Target, adenosylcobinamide kinase from Bacillaceae: MLTFISGGARSGKSSFGEKLALESYRNHIRGKLYYIATSMPADDEMKERIIRHRKDRGGEWQTIEAPIEVKPCLNQIEKGSTVLVDCLTVWLSNRLYIDQAGWETITQEVSGWIQAASRRHLCLYLVSNDINEGMPASADSVASYIYMLEQLHQQLISASEEVYQVIAGLPVKWKDD

Starting design, a 68-residue minibinder: GFEDLLDEAEKLADEFDDEDAKKQAKKLIKKFRKELDKIKPENDEEKYKKLKNEFIAVYIYLLVEIDD

Predicted starting complex, target first:
Amino acid sequence: MLTFISGGARSGKSSFGEKLALESYRNHIRGKLYYIATSMPADDEMKERIIRHRKDRGGEWQTIEAPIEVKPCLNQIEKGSTVLVDCLTVWLSNRLYIDQAGWETITQEVSGWIQAASRRHLCLYLVSNDINEGMPASADSVASYIYMLEQLHQQLISASEEVYQVIAGLPVKWKDD
Amino acid sequence: GFEDLLDEAEKLADEFDDEDAKKQAKKLIKKFRKELDKIKPENDEEKYKKLKNEFIAVYIYLLVEIDD
């Protein structure tokens, strides 16, 4: 099962994603409960912030740090597991700007996540950020990022059984089976 | 450019409610300004491009982090 969760600034989308994934895991306890963190620390202070967030999640969660290699993680996780990827937004920036991956490779990798979840019977929850047109004009180099993120959102909305948008802490369900 | 993106990141950091997060963001931006100052125009085009790309990733992280 695939669930896509989006939200803007101050929406609470990550907390909502964690809640959904935890509830799903507790209702049918199969495999384990994973949090895939896509943040890539730029310095030691950012690394410490990531470690603090890991501690706040509680003891049922197993955290995997995968700023680049999400697909290999999904292929190694126990069948039937519940998995939260937080987040697509940061993962895409890592792929484009740090790893300099091509667009075709990126879309094939996202398709690979969907396929891996199906083959391994994962309950996959994907969190993304709605980076709206508030981006500054001086960020022309970011314009292609926004376009690519929107294309990935369309791909994931189409593939997902459930789609949520979190607005001011309130989840709105846009799609169910 | 890169300088403009650094200036926009400063404005974004000022929107953090958490004073520790704000200080950490500003310190990170200052680090990138210092690294930019070390780059020589002649042989450093690849270093400049790499540094700019790393900062764009940081900027996107700051956009996500301001609320989460």

The binder lays its third helix across a largely uncharged patch of the target that includes M46, V90, Y97, I98 and I131. Binder helix 1 reaches the target loop carrying M135 and P136, and helix 2 sits by the target's A42 and E45. At the edges of the site, target arginines R10 and R49 pair with acidic binder residues.

All structures and binding changes here are computed predictions, not laboratory measurements. Each variant is built on the best design so far, called the parent, and compared with it.

## Variant 1: V64→Y

V64→Y, in helix 3, is predicted to leave binding about the same, so the parent stays. Valine rests against the target's C87, T89, V90 and N129. Tyrosine keeps T89 and N129 and adds a backbone hydrogen bond to the latter, but the binder shifts, and its E65 loses a salt bridge with target R49 and nears the like-charged D86. Making room for the ring may cost as much as it gains.

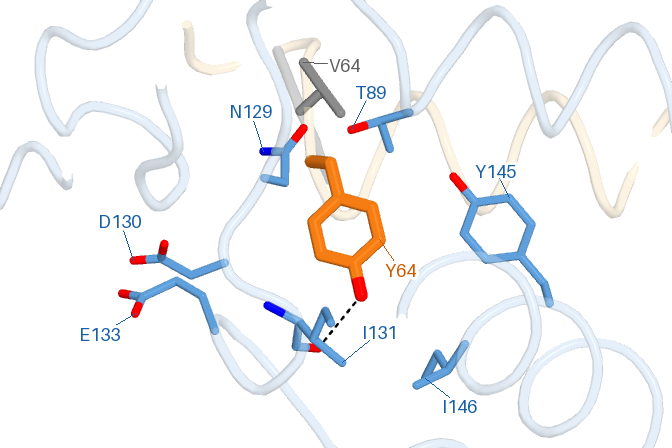
V64→Y near target T89, N129 and I131, with the old side chain gray, the new one orange and target residues blue. Throughout, dashed lines are the polar contacts of just the one model drawn; some don't hold up in repeat predictions, and the text doesn't count them.

## Variant 2: Y59→E

The helix 3 mutation Y59→E is predicted to weaken binding and is dropped. Tyrosine lies against the target's M135 and P136. A short, charged side chain plausibly suits these nonpolar neighbors poorly, but the variant cannot be placed reliably on the target, so its contacts are unknown.

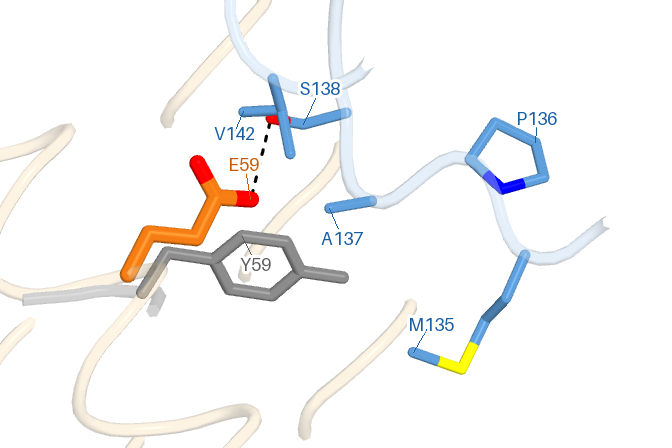
Y59→E beside target M135, P136 and V142.

## Variant 3: D17→E

With D17→E, in the loop after helix 1, predicted binding is essentially unchanged. Both acids form a salt bridge with target R10, whose long, flexible side chain can probably meet either length. Aspartate stays.

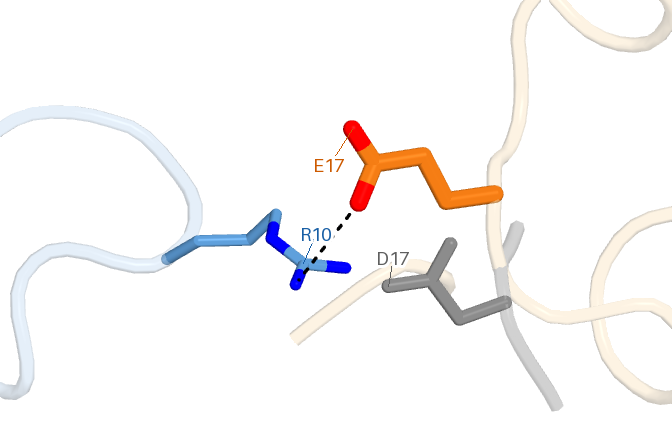
D17→E next to target R10.

## Variant 4: N53→M and D68→S

Pairing N53→M in helix 3 with D68→S at the C terminus makes little difference to predicted binding, and neither is kept. Methionine retains asparagine's contact with target Y97 and also reaches Q100, while serine hydrogen bonds to target H53, which aspartate only grazed. These gains may be offset as binder L63 and V64 lose contact with target M135 and N129, respectively.

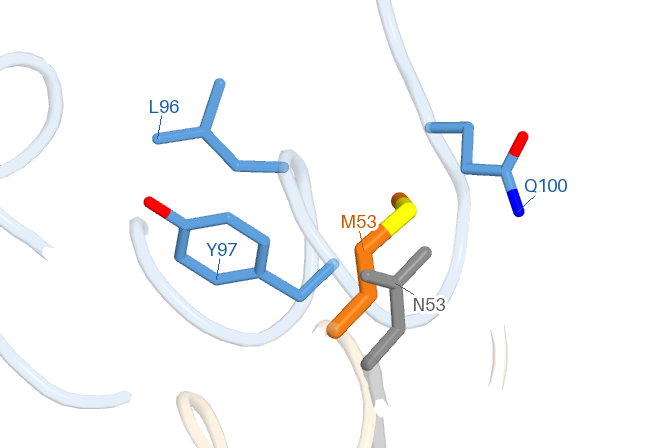
N53→M near target L96, Y97 and Q100.

## Variant 5: Q24→N

Q24→N shortens an amide side chain in helix 2 and is predicted to be about neutral for binding. Asparagine leans on target E45 as glutamine does, so in this parent the extra length seems to matter little. Glutamine is retained.

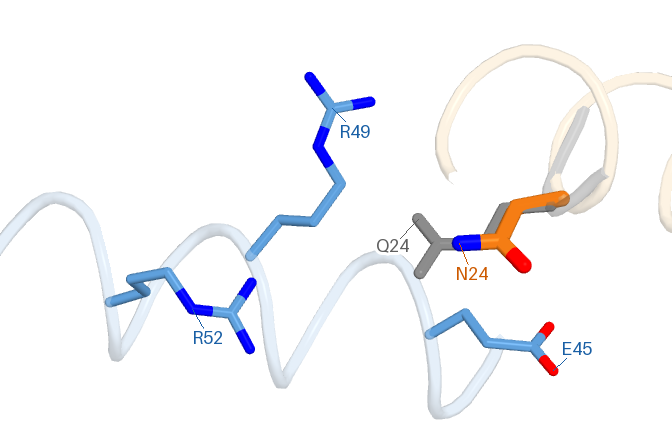
Q24→N with target E45, R49 and R52.

## Variant 6: I66→A

I66→A, near the end of helix 3, is predicted to strengthen binding, and this variant becomes the parent. Isoleucine sits against target A9, whereas alanine only brushes R10. Elsewhere, binder Q24 gains a hydrogen bond to target R49, and binder I56 and V58 meet target V142 and A42. Binder L28 and D67 give up contacts with A42 and the R10 backbone. The smaller side chain may let the binder settle more favorably as a whole.

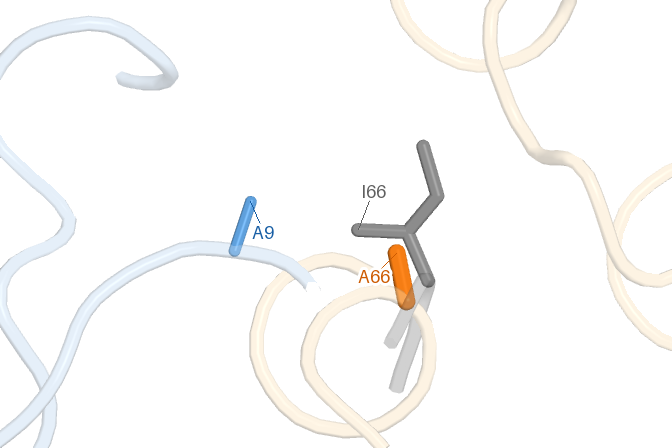
I66→A beside target A9.

## Variant 7: A57→G

Weaker binding is predicted for A57→G, in the middle of helix 3, so it is discarded. Alanine's methyl group touches target I98, while glycine makes only glancing contact with S93 and Y97. The recently gained bond from binder Q24 to target R49 also disappears. Glycine probably leaves a gap in the interface, and its flexibility may loosen the helix.

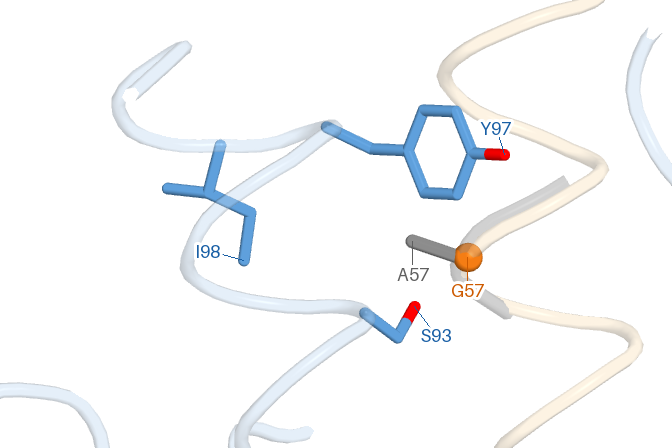
A57→G facing target S93, Y97 and I98.

## Variant 8: L5→I and F32→Y

Together, L5→I in helix 1 and F32→Y in helix 2 are predicted to strengthen binding, and both pass into the parent. Isoleucine keeps leucine's contact with target P136 and extends to A139. Neither aromatic residue at binder position 32 touches the target consistently. Fuller nonpolar contact with the target loop is a possible explanation, but the effects of the two mutations cannot be separated.

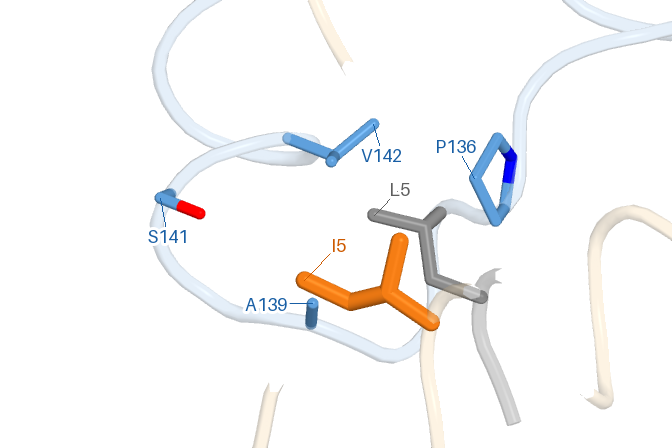
L5→I near target P136, A139 and V142.

## Variant 9: P41→A and L63→W

Combining P41→A, in the loop before helix 3, with L63→W in that helix is predicted to weaken binding. Neither is carried forward. Position 41 has no lasting target contact in either form. Leucine 63 fits against the target's I131, G134 and M135; tryptophan leaves I131 and reaches T89 and N129, while helix 1 loses contacts along target M135 to A137. The bulky ring may disturb the fit to that loop, though an effect of removing proline cannot be excluded.

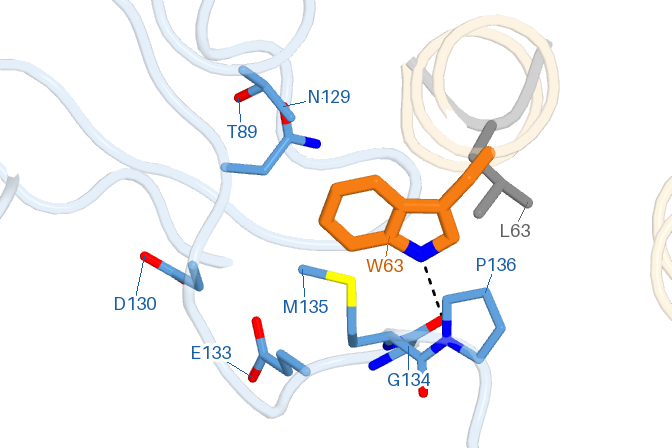
L63→W among target T89, N129, G134 and M135.

## Variant 10: K31→G

K31→G, in helix 2, is predicted to weaken binding sharply, and lysine stays. Lysine only skims target A42 and glycine has no stable contact, so the local change does not explain so large an effect. Binder I5 and E8 also lose contacts with target P136, A137 and S138. Glycine may destabilize helix 2 and thereby alter how helix 1 is presented.

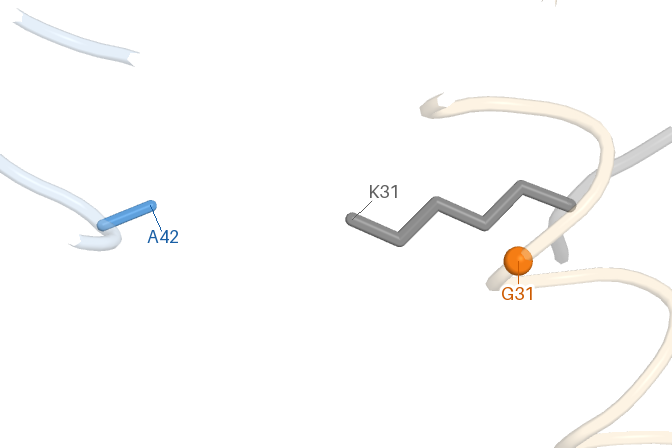
K31→G near target A42.

## Variant 11: A57→V

A57→V, in helix 3, is predicted to strengthen binding and gives a new parent. Where alanine reaches only target I98, valine also contacts A42, M46, S93 and Y97. Binder K31 gains a salt bridge and Y32 a hydrogen bond with target D43, although some contacts go, including the salt bridge from binder K27 to target E45. The predicted order of glycine, then alanine, then valine suggests a mostly nonpolar hollow that rewards being filled.

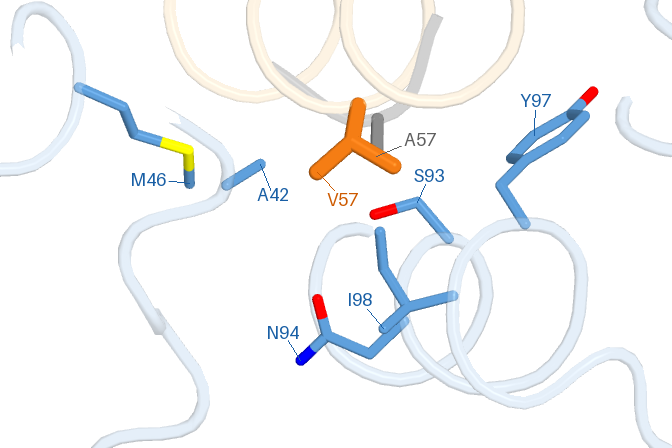
A57→V among target A42, M46, S93, Y97 and I98.

## Variant 12: Y61→W

For Y61→W, one turn further along helix 3, the prediction is much weaker binding, and the parent stands. Tyrosine nestles among the target's S39, M46, R49 and I50. Tryptophan holds only M46 and R49, and binder I5 and E8 lose contacts with the target's P136 loop. The wider ring probably fits this space poorly, and new contacts elsewhere do not appear to compensate.

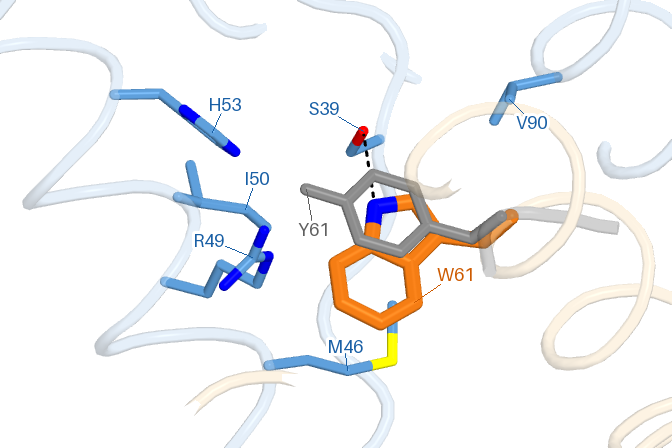
Y61→W with target S39, M46, R49 and I50.

## Variant 13: D4→E and L63→W

D4→E in helix 1, combined with L63→W, is predicted to weaken binding greatly, so both are dropped. Neither acid at position 4 engages the target steadily. Tryptophan again gives up target I131, this time reaching N129 and hydrogen bonding to the E133 backbone. Binder Y32 and I56 lose their contacts with target D43 and V142. Tryptophan is the likelier cause, though this pair alone cannot establish that.

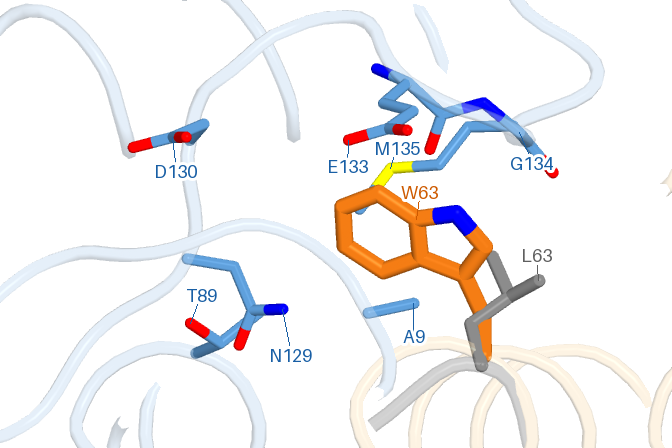
L63→W near target N129, E133, G134 and M135.

## Variant 14: L63→W

On its own, L63→W is also predicted to weaken binding greatly, so the loss does not require D4→E. The ring spreads over target T89, N129 and E133 and bonds to the E133 backbone, but leucine's contact with I131 is gone. Binder Y32, I56 and V57 part from target D43, V142 and A42, respectively. Extra contact at one position seems to come at the expense of the wider fit, and leucine stays.

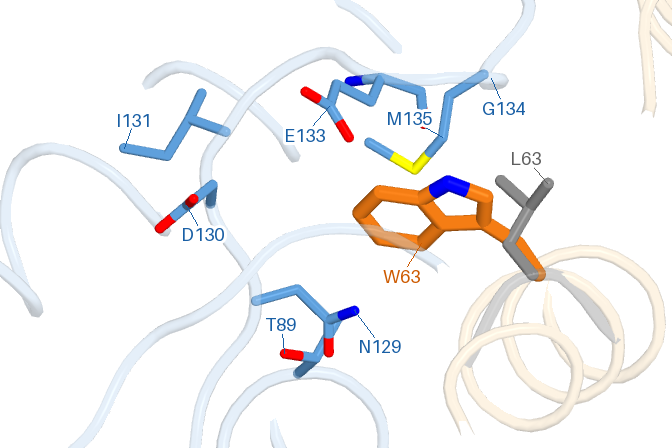
L63→W with target T89, N129, I131 and E133.

## Variant 15: Q24→D

Far weaker binding is predicted for Q24→D in helix 2, which is not kept. Glutamine lies along target R49 and hydrogen bonds to it. Aspartate instead forms a salt bridge with target R52, and binder E8 loses its hydrogen bonds to target A137 and S138. The new charge pair may draw the binder into a position that suits helix 1 less well.

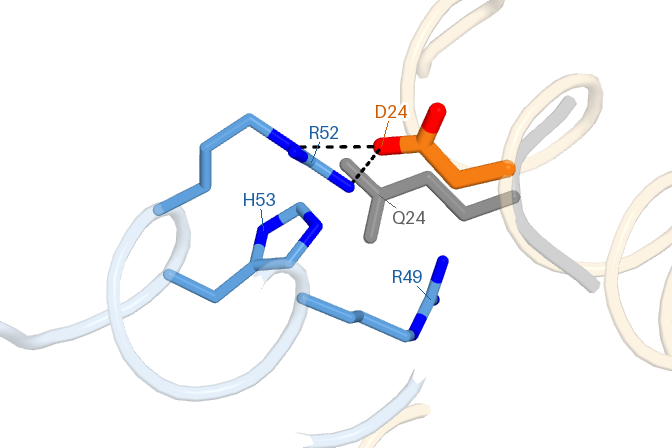
Q24→D near target R49, R52 and H53, with the old binder overlaid on the new pose.

## Variant 16: D4→E and Q24→D

Making D4→E and Q24→D together is predicted to weaken binding, and the parent is retained. Position 24 again trades target R49 for R52, and binder I5 and E8 lose contacts with the P136 loop. The predicted loss is smaller than with Q24→D alone, so D4→E may soften it, though glutamate's faint new contact with target S138 hardly explains why.

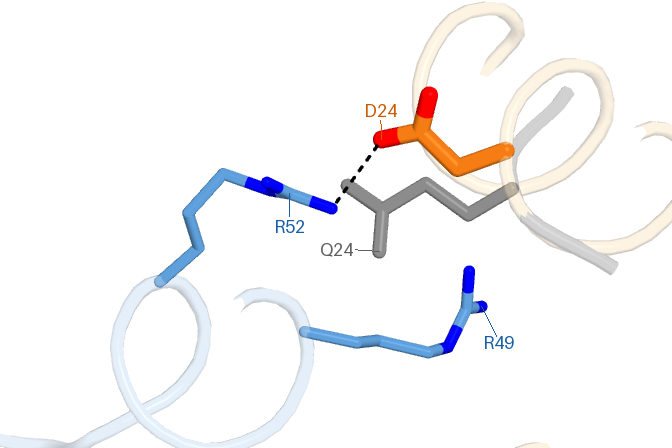
Q24→D beside target R49 and R52, with the old binder superimposed on the new pose.

## The resulting design

The best design is variant 11, which carries L5→I, F32→Y, A57→V and I66→A. It is predicted to bind far more strongly than the starting design, and its interface is modelled with confidence.

Final sequence: GFEDILDEAEKLADEFDDEDAKKQAKKLIKKYRKELDKIKPENDEEKYKKLKNEFIVVYIYLLVEADD

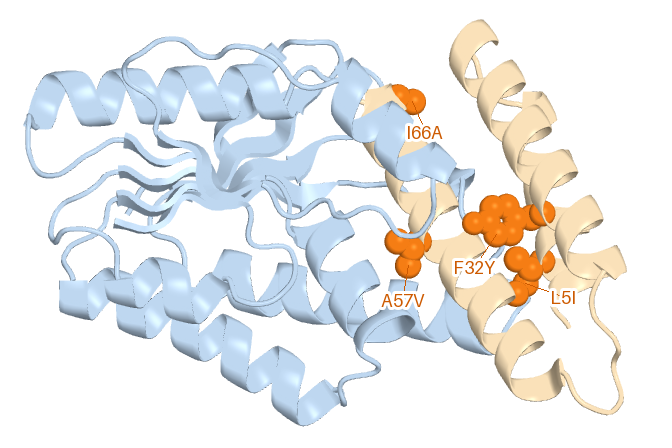
The final complex, with the target pale blue, the binder pale orange and side chains that differ from the start as orange spheres.

## What the target wants from a binder

The predictions favor a closely fitted, mostly nonpolar face on binder helix 3. Valine is the best residue tried at position 57, between target M46, Y97 and I98. Binder Y59 covers target P136, Y61 fits against M46 and I50, and the aliphatic I60, L63 and V64 span the patch around target V90, I131 and M135. At position 66, small alanine is preferred to isoleucine.

Around this core, binder I5, E8 and L12 hold the target's P136 loop through nonpolar contacts and hydrogen bonds, and many of the variants predicted to be weaker lose part of that hold. Helix 2 supplies a neutral amide at position 24 for target R49, along with K31 and Y32 for target D43. The binder's acidic D18, E65 and D67 pair with target R10, R49 and K13, respectively.

The predictions disfavor tryptophan at binder positions 61 and 63, glycine at helical positions 31 and 57, glutamate at 59 and aspartate at 24. They favor side chains that fill the available space while preserving the rest of the interface, over those that gain a hydrogen bond or salt bridge at its expense.